# Binder recognition of a bacterial methylated-DNA-[protein]-cysteine S-methyltransferase domain

The target was a bacterial methylated-DNA-[protein]-cysteine S-methyltransferase DNA binding domain-containing protein.

Target sequence: MSRFAYVNGLYDRIYSTVHHVPAGQVATYAQIARIVGRCTARAVGYAMAALPCDTDVPWHRVINSQGKISPRRCGEGSARQRQLLEGEDIRFDQQGRVDLSVVGWAGPE

Starting minibinder sequence: NDPELTDEQFDEKLVEAQEIFARAERIAERLERAGNYEALHRFTRRFRRRVVEKPEAMDTLAGWEEVYALLDEGEAEAEQ

The predicted pose of the binder on its target:
Amino acid sequence: MSRFAYVNGLYDRIYSTVHHVPAGQVATYAQIARIVGRCTARAVGYAMAALPCDTDVPWHRVINSQGKISPRRCGEGSARQRQLLEGEDIRFDQQGRVDLSVVGWAGPE
Amino acid sequence: NDPELTDEQFDEKLVEAQEIFARAERIAERLERAGNYEALHRFTRRFRRRVVEKPEAMDTLAGWEEVYALLDEGEAEAEQ
Repeated sequence: MSRFAYVNGLYDRIYSTVHHVPAGQVATYAQIARIVGRCTARAVGYAMAALPCDTDVPWHRVINSQGKISPRRCGEGSARQRQLLEGEDIRFDQQGRVDLSVVGWAGPE
Repeated sequence: NDPELTDEQFDEKLVEAQEIFARAERIAERLERAGNYEALHRFTRRFRRRVVEKPEAMDTLAGWEEVYALLDEGEAEAEQ
């Protein structure tokens, strides 16, 4: 449970932003941070780390700037995230990268 | 990403953050199970202030040291 999440704080703004990433698309930590404002990519990463394993926040749609999945503690970590993204028809190359020019989220507007 | 970190360093910080949140959750669960609600609320508030409300403080060594000290204190209290 996210007993450490802060209502109406930075983490809530991060989660609200991540909720807007559509299925079949991804956003980078830096992109989320830019949209949220006054926020670093590291803070976005910390907010993802604070989520419980059974969260409804689509954390799996947040990846690093290289188009790769970062480690995650819940379940089998990277394998679970990849499985979720592949279920949304996102393809990974042989180096484990997605093509951000194809599946990258353009942002809310 | 943070321009001061390589991609590998960034991933390492994310894994460390996951461990810190996992430790905090275990501390809170133990305090709750013991019925020590004063300690639970005190620990939860302090952790939120240090980690959640001011994430930029975690960009420094001193900030990380403060978080580890808080976790150590919480674990010790949960073991009483």

All structures and effects on binding described here were computed, and none has been tested by experiment.

## 1. A57F

The A57F mutant was predicted to bind more strongly than the starting design and became the incumbent. Neither alanine nor phenylalanine at this helix 3 position made a lasting contact with the target. Elsewhere, binder N1 gained hydrogen bonds to target S65 and binder D2 settled against target R42, while binder E25 lost its salt bridge to target R3. The benefit was presumably indirect.

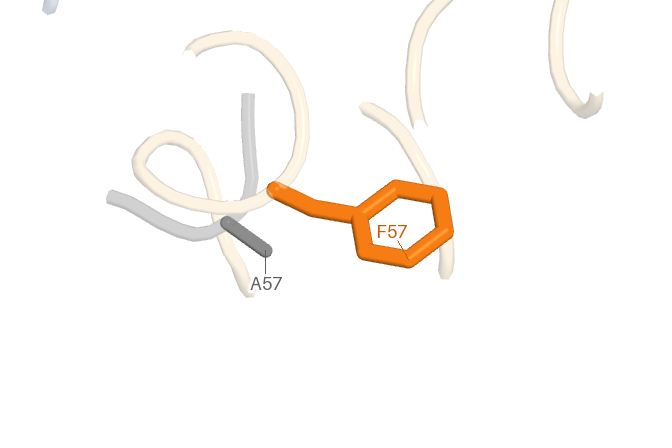
Close-up of A57F, with the old side chain gray and the new one orange; target residues, otherwise blue, are too distant to appear. The close-ups each come from a single predicted structure, whose polar contacts are dashed; only those that persist from model to model count as bonds in the text.

## 2. E32Q

The E32Q mutant showed reduced binding in the prediction and was discarded. In helix 1, E32 had formed a salt bridge with target R3, whereas glutamine offered only a hydrogen bond. The two side chains are nearly the same size, so the lost charge was the likely cause, and a restored bridge from binder E25 to that arginine did not compensate.

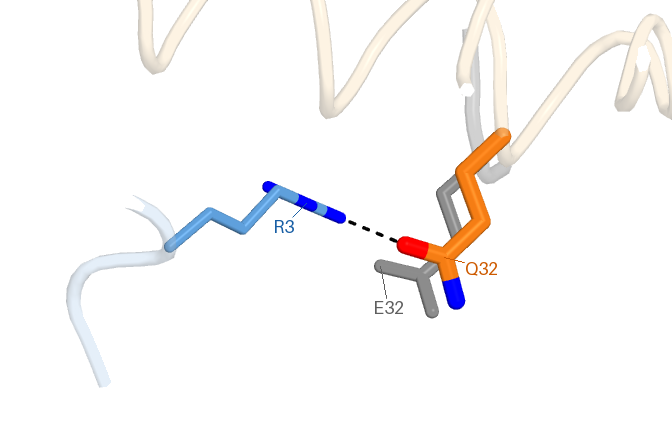
Close-up of E32Q beside target R3.

## 3. Q18V + E19L + A28G + F47H

Predicted affinity for Q18V + E19L + A28G + F47H fell far below the incumbent's. Binder Q18 had lain against target A49, R72 and R73 and hydrogen-bonded to the R73 backbone. Binder E19, A28 and F47 had touched target R73, R3 and F4, respectively. The mutant could not be placed reliably on the target, leaving its contacts unknown. Glycine may have loosened helix 1, and histidine may have weakened the aromatic packing from helix 2, but no change was isolated.

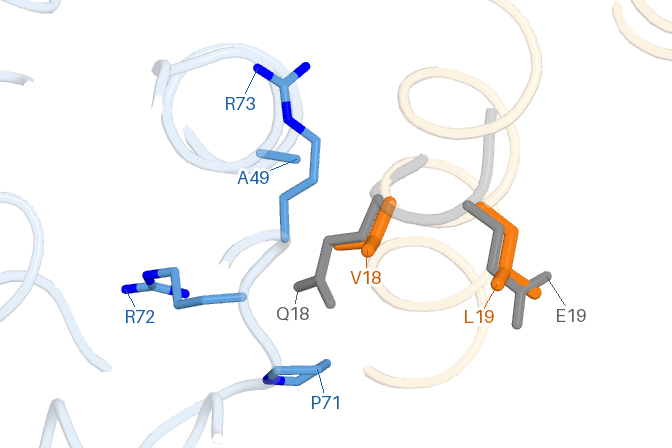
Close-up of Q18V and E19L with target A49, P71, R72 and R73.

## 4. D2P + E4P + V51M + V52S

For the binder carrying D2P + E4P + V51M + V52S, modeled association was strongly disfavored relative to the incumbent. The prolines removed both salt bridges from the binder's N-terminal loop to target R42. In helix 2, M51 gained a backbone hydrogen bond to target Y11, but S52 only grazed target V7 and Y11, where valine had packed. Lost charge pairing and lost nonpolar contact could each have contributed.

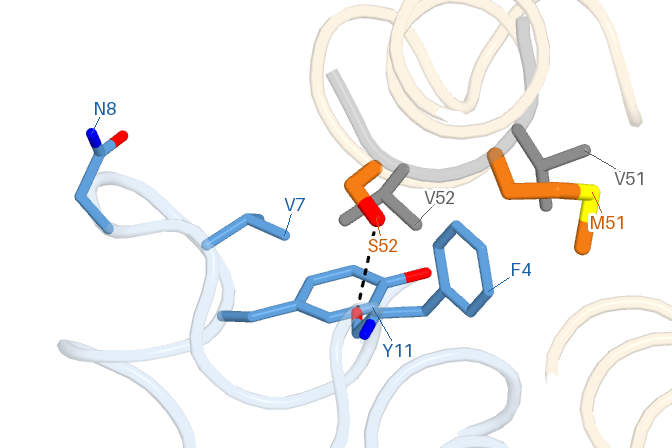
Close-up of V52S and V51M with target F4, V7, N8 and Y11.

## 5. V52I

The V52I mutant was predicted to bind more weakly than the incumbent. Isoleucine kept the contact with target Y11, exchanged target V7 for F4 and added a backbone hydrogen bond to target N8. However, binder F21 lost its packing against target F4, as did binder P55 against target Y46. The extra carbon may have been accommodated at the expense of the surrounding fit.

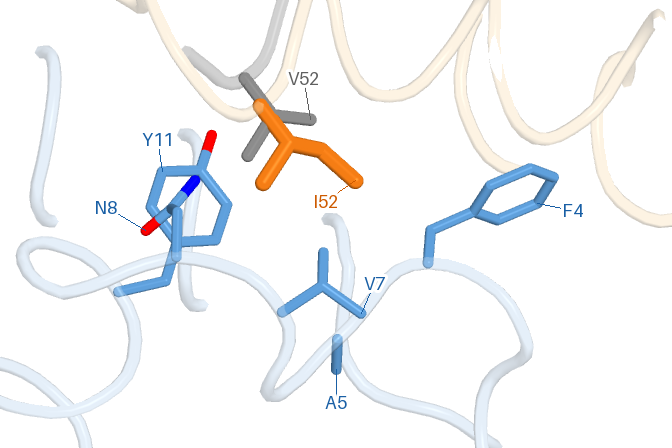
Close-up of V52I with target F4, A5, V7, N8 and Y11.

## 6. D2F + E19S + L40K + E53I

The D2F + E19S + L40K + E53I mutant showed reduced computed binding and was set aside. Phenylalanine merely brushed target R42, with which binder D2 had formed a salt bridge, and the bridge from binder E4 also disappeared. Serine preserved the contact with target R73. In helix 2, K40 lost leucine's contact with target R3, plausibly through charge repulsion, and I53 lost a marginal one with target V7. The individual costs could not be separated.

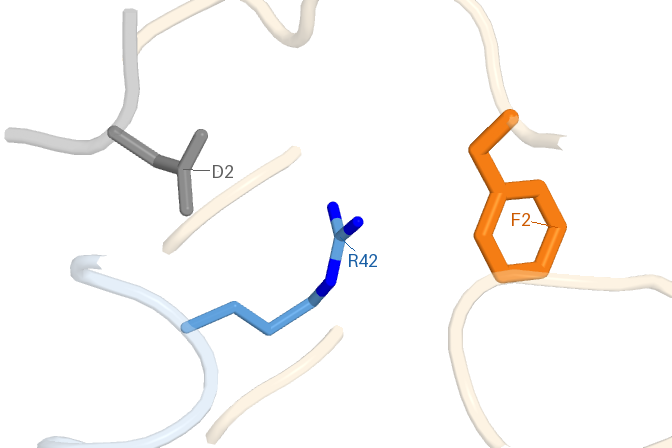
Close-up of D2F near target R42, with the old binder superimposed on the new pose.

## 7. V15D

Predicted affinity for V15D dropped sharply, and the incumbent stood. In helix 1, valine had rested against target P71 and R73, whereas aspartate scarcely reached target R72 and R73 and formed no salt bridge with either. The binder's N-terminus also rearranged, losing hydrogen bonds to target S65. Despite its arginines, this target loop apparently favored a nonpolar partner here, as a proline ring and an arginine stem both offer hydrocarbon surface.

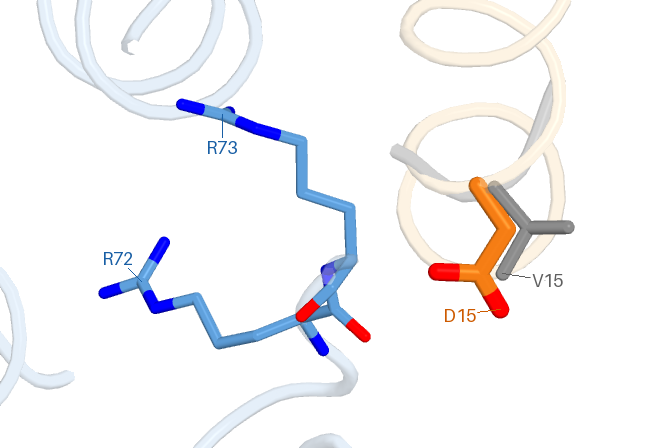
Close-up of V15D near target R72 and R73, with the old binder superimposed on the new pose.

## 8. L5M

For the binder carrying L5M, predicted association was disfavored relative to the incumbent. Both side chains at this loop position lay against target R42, so the direct contact did not explain the result. Binder N1 lost hydrogen bonds to target S65 and binder D2 lost its packing against R42, suggesting that the more flexible methionine supported the loop less well.

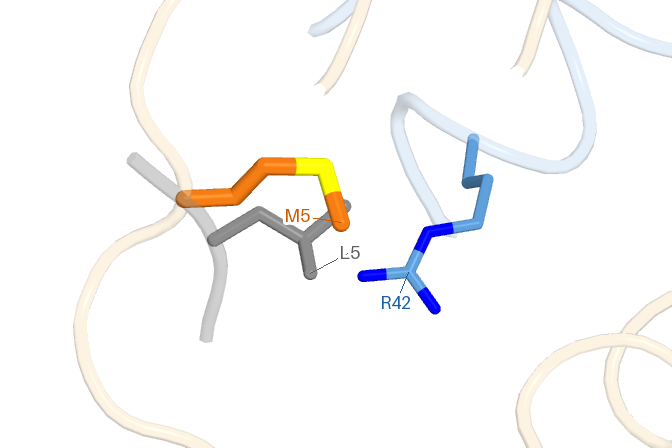
Close-up of L5M beside target R42.

## 9. Q9E + E29D + H41E + W64I

The Q9E + E29D + H41E + W64I mutant was expected to bind more weakly than the incumbent. In helix 1, D29 turned a glancing contact with target R3 into a salt bridge. Binder positions 9 and 41 remained outside the interface, and I64 in helix 4 lost tryptophan's faint contact with target Y46. Binder N1 again lost hydrogen bonds to target S65. The new ion pair was evidently insufficient to offset the rest.

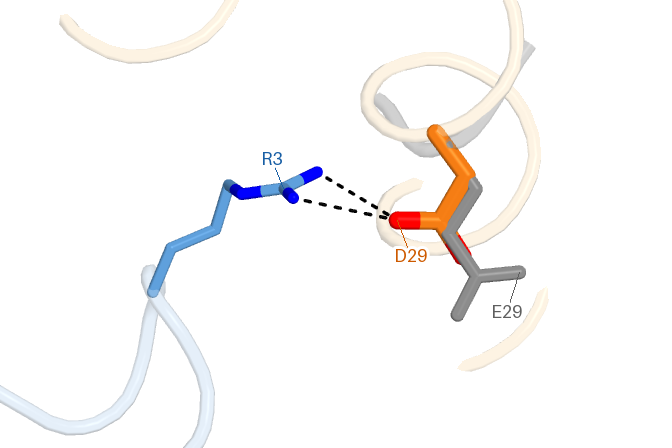
Close-up of E29D beside target R3.

## 10. N1V + D7T + E19Q + T44I

The N1V + D7T + E19Q + T44I mutant showed reduced predicted binding and was not kept. Valine lost all of asparagine's hydrogen bonds to target S65. Binder T7 and Q19 maintained the contacts with target Q66 and R73, respectively, while I44 in helix 2 touched target R3 as well as F4. The detached N-terminus was one plausible cost, and the loss of binder Q18's hydrogen bond to the target R73 backbone was another.

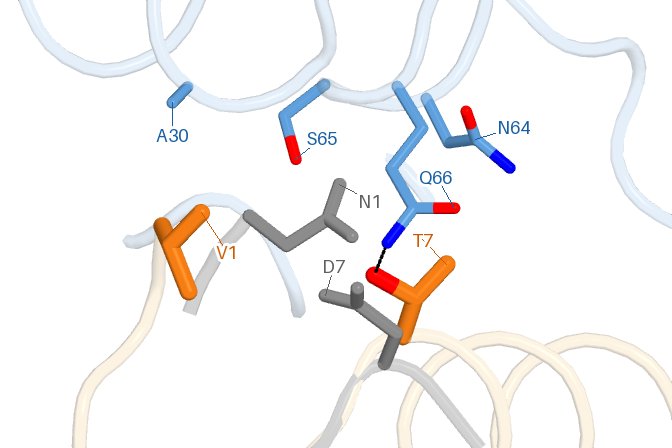
Close-up of N1V and D7T with target A30, N64, S65 and Q66.

## 11. T44L + L61P + W64T + E66A

Predicted affinity for T44L + L61P + W64T + E66A went up, and all four changes joined A57F in the incumbent. Like threonine, L44 packed against target F4, although leucine may better complement an aromatic ring. In helix 4, positions 61 and 66 stayed clear of the target, and position 64 traded a slight contact with target Y46 for one with R42.

Target R42 also changed partners, losing binder D2, gaining a salt bridge with binder E16 and approaching the like-charged binder K13. No single change could be credited with the gain.

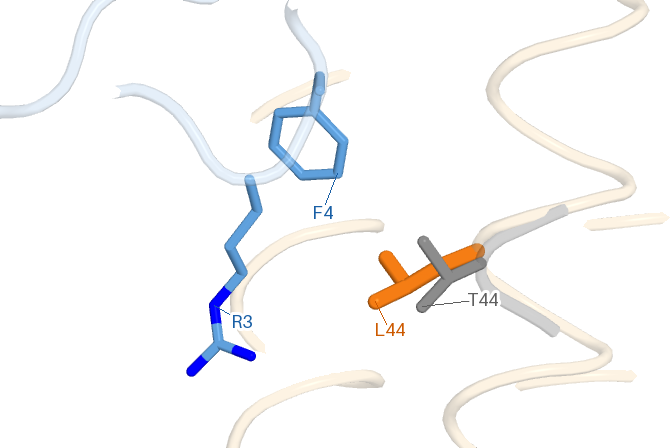
Close-up of T44L with target R3 and F4.

## 12. N36Q

For the binder carrying N36Q, modeled association was on par with the incumbent, which was retained. Neither amide at this loop position engaged the target. Target R42 regained its bridge to binder D2, lost the one to binder E16 and moved away from binder K13, suggesting that it could be accommodated comparably in more than one way.

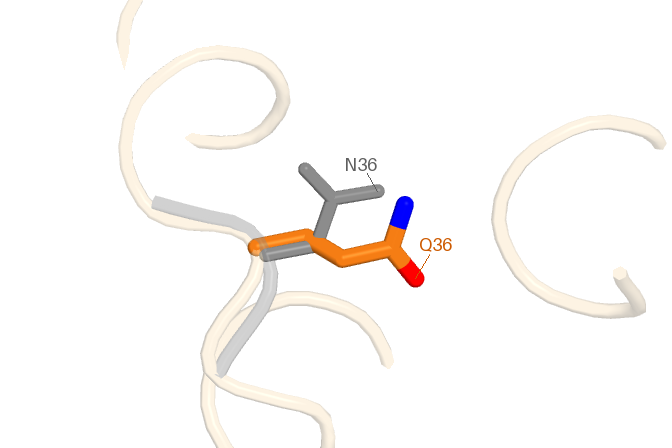
Close-up of N36Q, with the old binder superimposed on the new pose and no target residue near enough to draw.

## 13. E16M

The E16M mutant was predicted to bind more strongly than the incumbent and replaced it. In helix 1, glutamate had made a salt bridge to target R42 and a hydrogen bond to target Y46, whereas methionine only skimmed Y46. Meanwhile, binder D2 recovered its bridge to R42 and bonded to that residue's backbone, binder N1 regained a hydrogen bond to target S65, and binder K13 withdrew from R42.

Removing a competing carboxylate may have returned the arginine to the binder's N-terminal loop. That explanation was at best partial, since a similar exchange with N36Q had brought no gain.

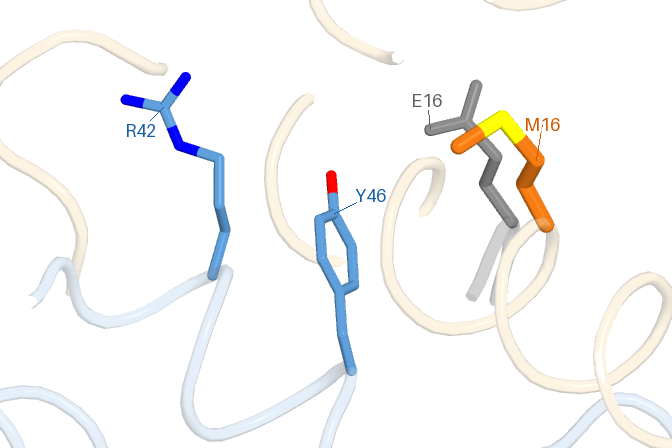
Close-up of E16M with target R42 and Y46.

## 14. P55Y

The P55Y mutant showed essentially unchanged binding in the prediction and was not adopted. In helix 3, proline had fitted against target L10, A43 and Y46, and tyrosine kept only L10. Binder Q18 gained a contact with target A49, which may have compensated, although the contacts did not clearly explain the tolerance.

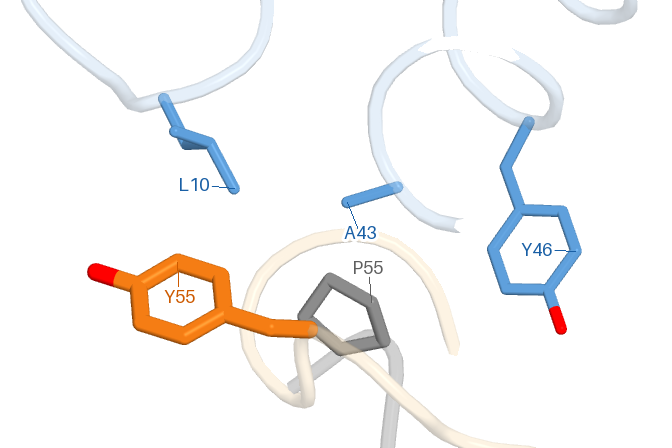
Close-up of P55Y with target L10, A43 and Y46.

## 15. A66E

Predicted affinity for A66E stayed about the same, and the incumbent kept alanine. Neither residue at this helix 4 position held a contact with the target, and nothing shifted elsewhere in the interface. Because this change reversed E66A, it suggested that the gain in mutant 11 had come from among the other three changes.

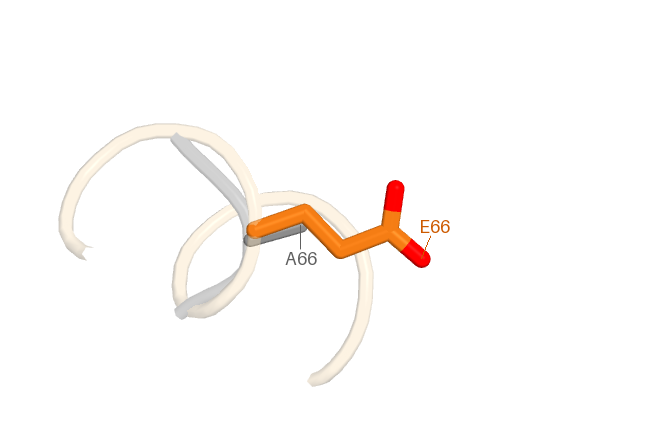
Close-up of A66E, with no target residue near enough to draw.

## 16. V52T

For the binder carrying V52T, computed association was on par with the incumbent, and valine was retained. Threonine preserved the packing against target F4 and Y11 and added a hydrogen bond to the F4 backbone, perhaps just repaying the cost of taking its hydroxyl out of water. Isoleucine had fared worse, as had serine in company with other changes, so a valine-like size and shape appeared to suit this site.

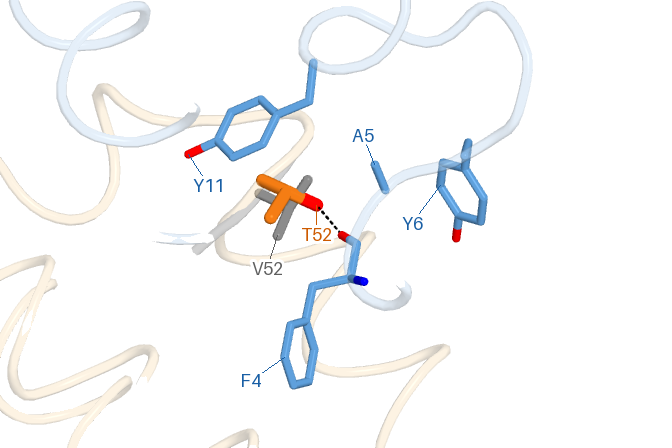
Close-up of V52T with target F4, A5, Y6 and Y11.

## The resulting design

The best design was mutant 13, which carried E16M + T44L + A57F + L61P + W64T + E66A and was predicted to bind far better than the starting design.

Final sequence: NDPELTDEQFDEKLVMAQEIFARAERIAERLERAGNYEALHRFLRRFRRRVVEKPEFMDTPAGTEAVYALLDEGEAEAEQ

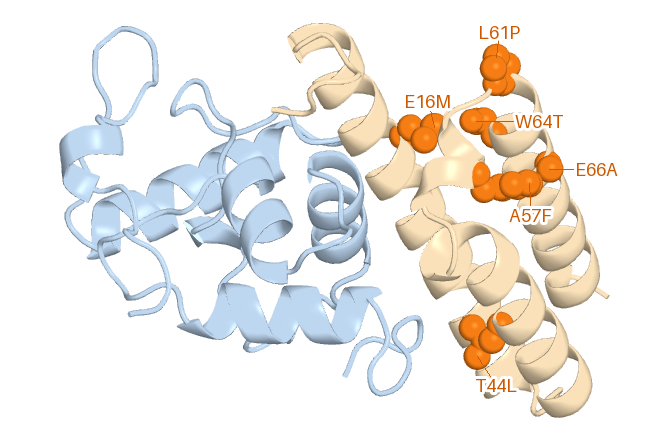
The final complex, with the target pale blue, the binder pale orange and side chains that differ from the start shown as orange spheres.

## What the target wanted from a binder

The predictions favored a nonpolar center bordered by acidic residues. In the confidently modeled final complex, binder F21, A24, L44, F47, R48 and V52 surrounded target F4. Binder A17, F21, P55 and M58 met target Y46, and binder F10 and L14 covered target Y29. Many of these positions were never varied, so their roles were inferred from structure alone. Position 52 did best with valine or threonine, while position 55 tolerated tyrosine.

At the edges, the predictions favored carboxylates facing two target arginines: binder E25 and E32 for R3, and binder D2, E4 and D59 for R42, with leucine at position 5 alongside. Polar binder residues N1 and D7 supplied hydrogen bonds to target S65 and Q66, and binder Q18 lay against target R72.

The predictions argued against neutralizing binder E32, replacing V15 with an acid or enlarging V52, and mutants that replaced N1 or D2 along with other residues also lost ground. A salt bridge was no guarantee of benefit, since methionine outperformed a bridging glutamate at position 16. That change and A57F both raised predicted affinity with little or no direct contact, probably through their effect on the rest of the interface.